Tuning a minibinder against an ASCH domain protein

The binder covers a patch of strands and loops, bordered by helices, that mixes charged side chains with aromatic and aliphatic ones. This surface belongs to an ASCH domain-containing protein from unclassified Candidatus Saccharibacteria. Nothing here is measured in a lab: the structures and the effect of every swap are computed predictions.

Target sequence: MEEIGVESSLVEAIISGEKTVEVRLGKPRFLKIQPGDNIYIREDRYDDSVITYSLHEAAKIHIEQILYFETFDELFSAVNHESIVPKAKSEDEALQICRKFYSKKDEKEYGVVALFFSLV

Starting binder, 65 residues: MSVEEVIREMREEARGDPELERLVERAIENVERVGMTEEEERLDALKFPLRLAEEGELGVEAPFQ

This is the structural model for those sequences.
Amino acid sequence: MEEIGVESSLVEAIISGEKTVEVRLGKPRFLKIQPGDNIYIREDRYDDSVITYSLHEAAKIHIEQILYFETFDELFSAVNHESIVPKAKSEDEALQICRKFYSKKDEKEYGVVALFFSLV
Amino acid sequence: MSVEEVIREMREEARGDPELERLVERAIENVERVGMTEEEERLDALKFPLRLAEEGELGVEAPFQ
Repeated sequence: MEEIGVESSLVEAIISGEKTVEVRLGKPRFLKIQPGDNIYIREDRYDDSVITYSLHEAAKIHIEQILYFETFDELFSAVNHESIVPKAKSEDEALQICRKFYSKKDEKEYGVVALFFSLV
Repeated sequence: MSVEEVIREMREEARGDPELERLVERAIENVERVGMTEEEERLDALKFPLRLAEEGELGVEAPFQ
């Protein structure tokens, strides 16, 4: 069973039902995920951008649908940012958050993927 | 590129800057301690702090890893 890491506040959003979509670079690890897959969510915490804590199997999700885009701009135009980053005040803020984590070079090289899921 | 090769490059890049050197060593120690199973995730977690420090964004949390 695959595992992906998600920051604590977003794990809380998954459990509450507010977050139903995860976004990633279209790297091979994520391109092999298919609808029907179950994935464990690892809860991660950071201090000064250094990971400090992980809780494995903090949640379990079932992948319902997968959409591929060339850029986060296209992704957020098609998918409501509130389902991805509920605390973002706008699509522009959600985009800024993504661009801080994923470089423009990587976005261009790999494209992006939206993983639609339900909580198991 | 292997985790060992990435660590060597990070140490070389931080050489001569004590604050970056401390950041790099902390990242290495913590990634090993938290026990990520996927090599790609370990590489991402290793590189993230130094990349953000160089971009002037240190302190940004990583909600998507």

Each trial swaps binder residues in the baseline, the best design so far.

1. Q: Binder Glu41, in helix 3, forms salt bridges with target Arg29 and Arg42. Val60, in the binder's tail, rests against target Lys100 and Phe101 and hydrogen-bonds to Ser49 through its backbone. Would I regret ordering Glu41Ala + Val60Pro? A: Probably; predicted binding gets far worse. No reliable complex emerges. Alanine cannot pair with arginine and proline restricts the backbone, so either could be responsible.

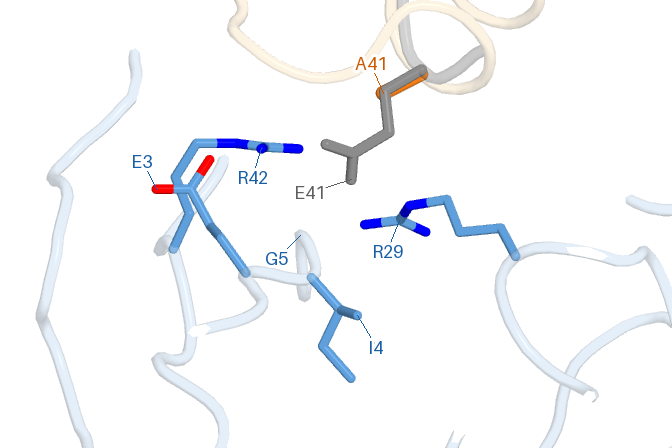
Glu41Ala on the baseline pose near target Arg29 and Arg42, with the old side chain gray, the new one orange and target residues blue. Only one of the repeated predictions is pictured each time, with dashes for its possible hydrogen bonds; only those that persist from model to model count as bonds in the text.

2. Q: Binder Arg33, in helix 2, hydrogen-bonds to the backbone of target Thr52, while tail residue Glu61 grazes target Tyr46 and Phe101. Is predicted binding lower or higher after Arg33Ile + Glu61Gln? A: Much lower. The model cannot place the binder confidently. Isoleucine's side chain offers no hydrogen bond, a plausible but unisolated cause.

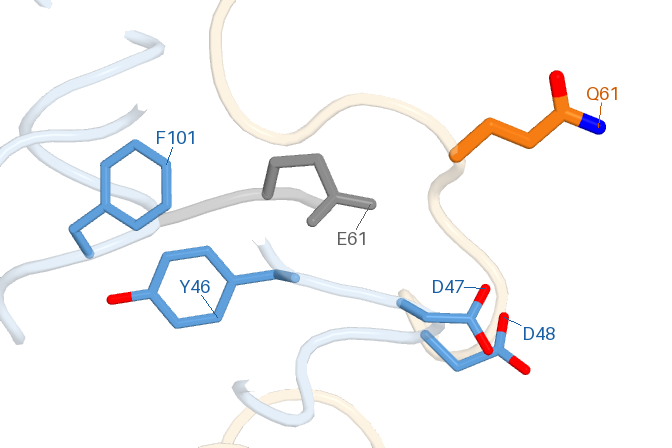
Glu61Gln on the baseline pose near target Tyr46 and Phe101.

3. Q: Binder Glu41 holds the two target arginines, and tail residue Ala62 lies against target Tyr46 and Phe101. Would Glu41Ala + Ala62Gly disrupt modelled binding? A: Yes, severely. The docking becomes uncertain. Both trials containing Glu41Ala fare badly, hinting that the acid matters, though glycine may also loosen the tail.

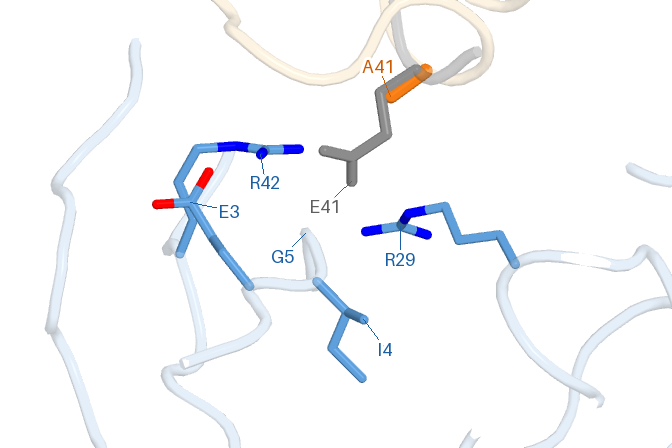
Glu41Ala on the baseline pose beside target Gly5, Arg29 and Arg42.

4. Q: Binder Val60 touches target Ser49, Lys100 and Phe101, and the terminal Gln65 uses its backbone to bond with target Gly5 and Arg24. If we introduce Val60Ala + Gln65Asn, should we expect improvement? A: Yes, improvement is predicted, and this becomes the baseline. Both shorter residues keep their backbone bonds. However, Ala60 gives up valine's packing, and binder Phe64 leaves target Ile84 and Phe101, so the contacts do not explain the gain.

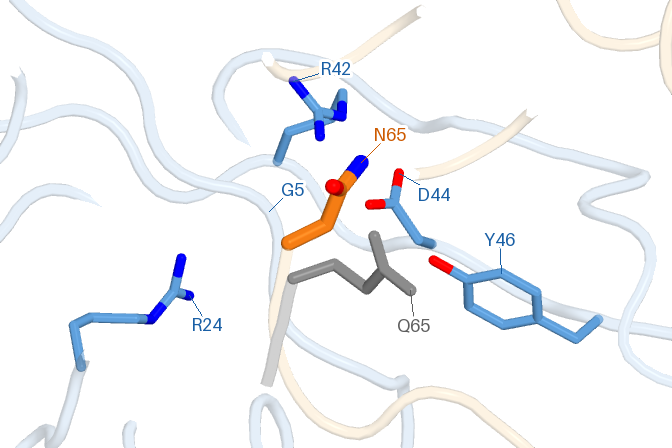
Gln65Asn near target Gly5, Arg24 and Arg42.

5. Q: Binder Glu61 now sits close to the like-charged target Glu7. Will the target be bound less tightly in the model after Glu61Ala? A: No, more tightly, and the swap is kept. Ala61 settles against target Tyr46, and the backbones of binder Val34 and Asn65 gain bonds to target His56 and Arg29. Trading charge repulsion for a small nonpolar contact probably helps.

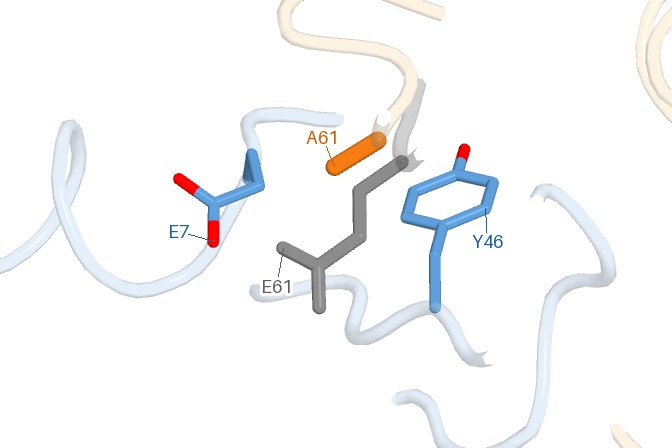
Glu61Ala beside target Glu7 and Tyr46.

6. Q: Binder Thr37, in the loop before helix 3, only brushes target Glu3. Does the Thr37Ser variant show enhanced predicted affinity? A: No, comparable, so the baseline stays. Serine makes the same faint contact, suggesting that threonine's methyl group contributes little.

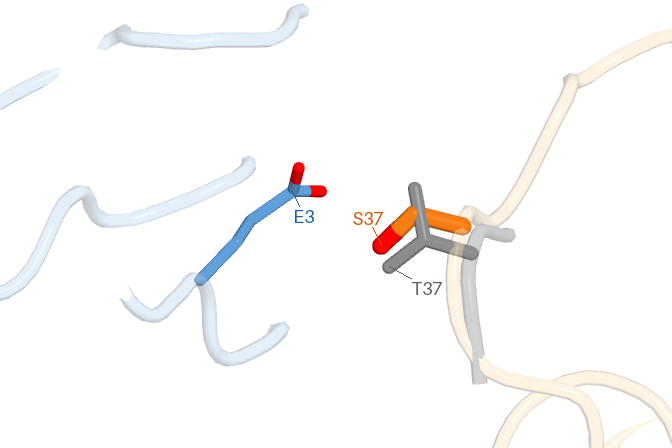
Thr37Ser next to target Glu3.

7. Q: Binder Met10, in helix 1, has no lasting target contact, while Glu41 pairs with target Arg29 and Arg42. Would I regret ordering Met10Leu + Glu41Asp? A: Probably; predicted binding gets worse. Leu10 remains off the interface. Asp41 keeps both salt bridges but lies near the acidic target Glu3. Binder Arg26 loses its packing and backbone bond with target Asp47, and binder Glu40 loses its bridge to target Lys27. These losses may matter, but neither swap can be singled out.

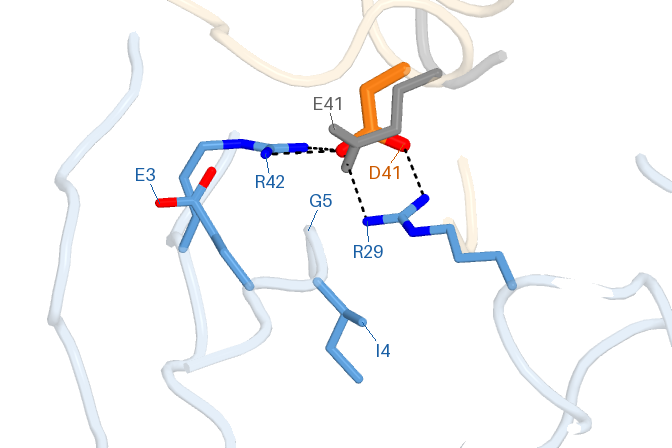
Glu41Asp among target Glu3, Arg29 and Arg42.

8. Q: Binder Glu41 bridges the arginines, and tail residue Phe64 nestles among target Glu22, Val23, Arg24 and Tyr102. Is predicted binding lower or higher after Glu41Asp + Phe64Glu? A: Far lower. Asp41 retains its bridges, but Glu64 abandons the ring's site for target Ile97 and Phe101. Replacing a well-packed aromatic group with a charge is the likelier cause.

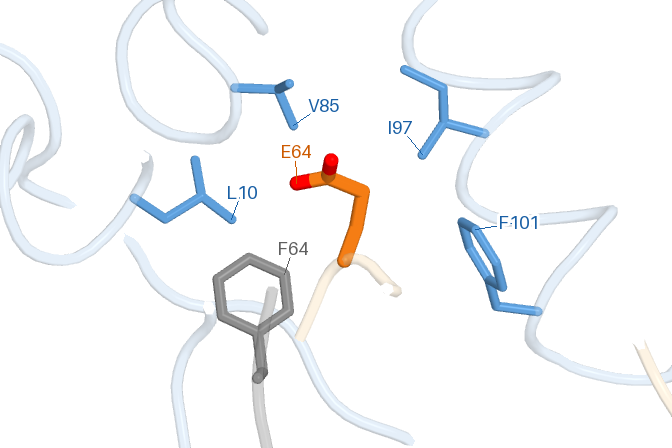
Phe64Glu near target Ile97 and Phe101, with the old binder laid onto the new pose.

9. Q: The backbone of binder Asn65 bonds with target Gly5 and Arg29. Would Asn65Asp disrupt modelled binding? A: Yes, badly. No dependable pose remains. The shape hardly changes, so the added negative charge is the suspect: despite nearby arginines, it may sit poorly beside the chain's own terminal carboxylate and target Asp44.

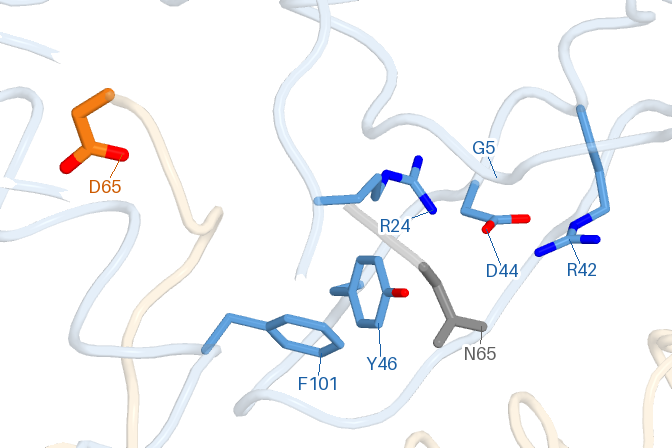
Asn65Asp on the baseline pose near target Gly5, Arg24, Arg42 and Asp44.

10. Q: Binder Met36, in the loop after helix 2, leans on target Ile51, and Glu41 pairs with target Arg29 and Arg42. If we introduce Met36Leu + Glu41Lys, should we expect improvement? A: No, expect a steep decline. The complex is no longer modelled with confidence. Lysine facing two arginines probably turns attraction into repulsion, though leucine's share is unknown.

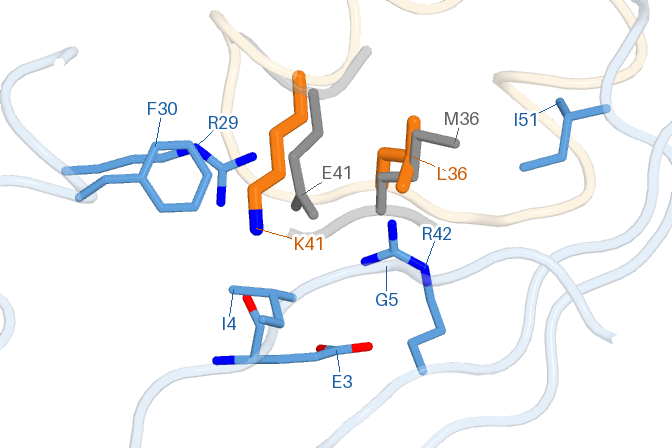
Met36Leu + Glu41Lys on the baseline pose near target Arg29, Arg42 and Ile51.

11. Q: Binder Arg33 bonds to the backbone of target Thr52, and the backbone of binder Ala60 bonds to target Ser49. Will the target be bound less tightly in the model after Arg33Lys + Ala60Asn? A: Yes, less tightly. Neither replacement holds a lasting contact. Binder Ala61 and Ala62 also leave target Tyr46, and binder Pro63 loses its bond to target Glu7. Lysine may lack arginine's reach, and asparagine may unseat the tail.

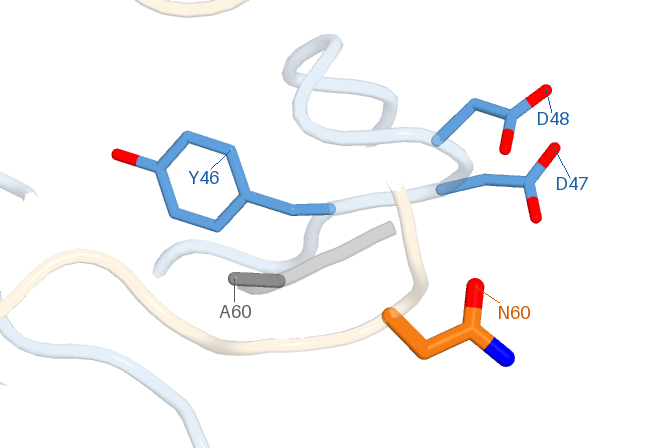
Ala60Asn near target Tyr46, Asp47 and Asp48, with the old binder laid onto the new pose.

12. Q: Binder Pro63 shares a backbone hydrogen bond with target Glu7 and rests on target Phe101. Does the Pro63Gly variant show enhanced predicted affinity? A: No, greatly diminished. Gly63 merely skims target Val6 and Glu7, and binder Ala61 and Ala62 come off target Tyr46. Proline's rigid, nonpolar ring probably holds this stretch in place.

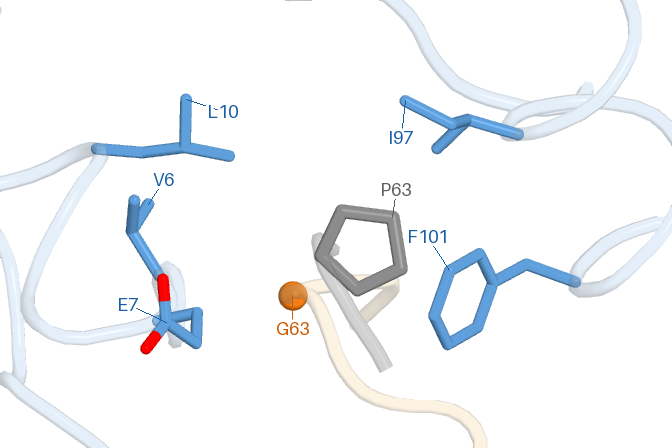
Pro63Gly near target Val6, Glu7 and Phe101.

13. Q: Binder Phe48, in helix 3, lies against target Ser49 and Phe101, and Pro63 contacts target Glu7 and Phe101. Would I regret ordering Phe48Asn + Pro63Lys? A: Probably; predicted binding gets far worse. The model finds no convincing arrangement. Both swaps replace nonpolar rings beside target Phe101 with polar groups, and losing proline alone is already costly in trial 12.

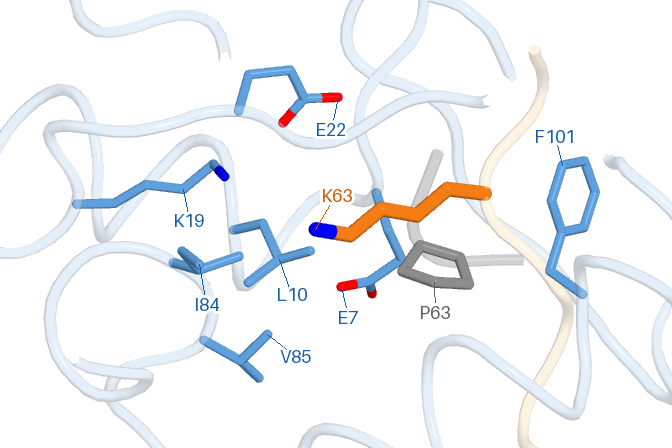
Pro63Lys on the baseline pose near target Glu7, Leu10 and Phe101.

14. Q: Binder Glu41 bridges target Arg29 and Arg42, while Glu55, in the same helix, has no regular target partner. Is predicted binding lower or higher after Glu41Asp + Glu55Lys? A: Higher, and both swaps join the baseline. Asp41 keeps the bridges, and Lys55 just reaches target Lys100. Binder Met36 gains packing on target Arg42, and the backbone bond from binder Asn65 moves from target Arg29 to Arg42. Closer engagement of Arg42 may help, but Asp41 also appears in two poorer variants, so neither swap earns sole credit.

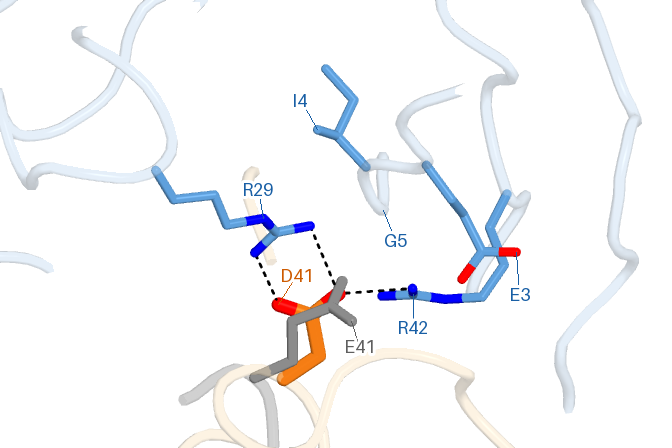
Glu41Asp beside target Glu3, Arg29 and Arg42.

15. Q: Binder Glu38, in the loop before helix 3, touches target Arg29 near the like-charged target Glu2. Binder Lys47, within that helix, has no lasting target contact. Would Glu38Asp + Lys47Arg disrupt modelled binding? A: Yes, strongly. Asp38 gains a salt bridge to target Arg29, Arg47 stays off the interface, and binder Asn65 loses its bond to target Arg42. These changes hardly explain so large a drop.

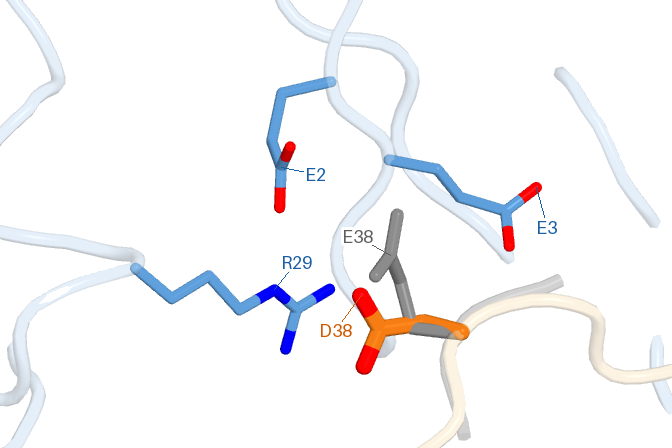
Glu38Asp near target Glu2, Glu3 and Arg29.

16. Q: Binder Thr37 grazes target Glu3, and binder Glu38 lies by target Glu2 and Arg29. If we introduce Thr37Ser + Glu38Asp, should we expect improvement? A: No, expect no meaningful change, so the baseline stays. Ser37 hydrogen-bonds to target Glu3 and Asp38 bridges to target Arg29, but exposed polar contacts may gain little over water. Asp38 seems tolerated, pointing tentatively to Lys47Arg in trial 15.

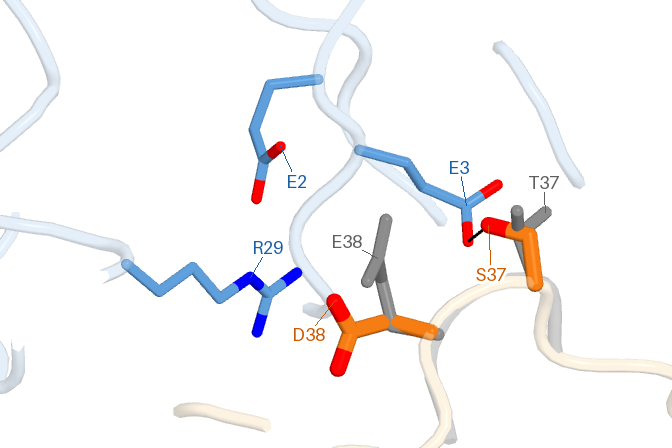
Thr37Ser + Glu38Asp near target Glu2, Glu3 and Arg29.

The best design comes from trial 14 and carries Glu41Asp + Glu55Lys + Val60Ala + Glu61Ala + Gln65Asn. Its interface is modelled confidently, and it is predicted to bind far better than the start.

Final binder: MSVEEVIREMREEARGDPELERLVERAIENVERVGMTEEEDRLDALKFPLRLAEKGELGAAAPFN

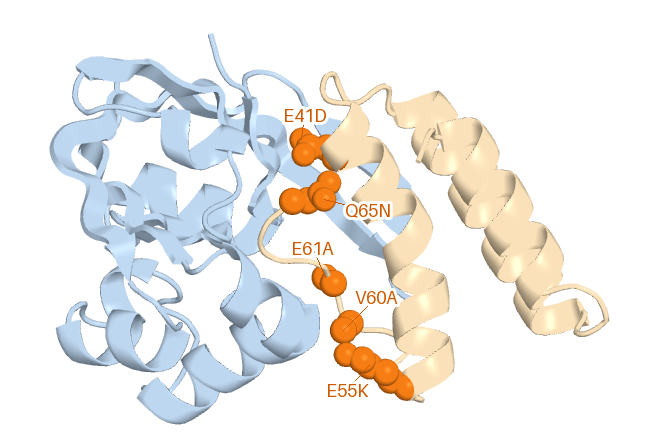
The final complex, target pale blue and binder pale orange, with side chains that differ from the start as orange spheres.

For this target, the predictions favor a compact, largely nonpolar binder tail: small residues at 60 and 61, alanine at 62 against target Tyr46, proline at 63 beside target Glu7, an aromatic ring at 64 by target Val23 and Tyr102, and a neutral amide at 65 with its backbone bonded to target Gly5. Binder position 41 appears to need an acid for target Arg29 and Arg42. The favored designs also keep binder Phe48 on target Phe101, Arg33 bonded to target Thr52, and Arg26, Asn30 and Val34 along the target stretch from Asp47 to Ser54, although none of these is tested alone.

The clearest things to avoid are glycine at binder position 63 and an acid at 61 or 65. Paired swaps also argue against an acid at 64 and against alanine or lysine at 41. Extra polar contacts at 37 and 38 bring no predicted gain.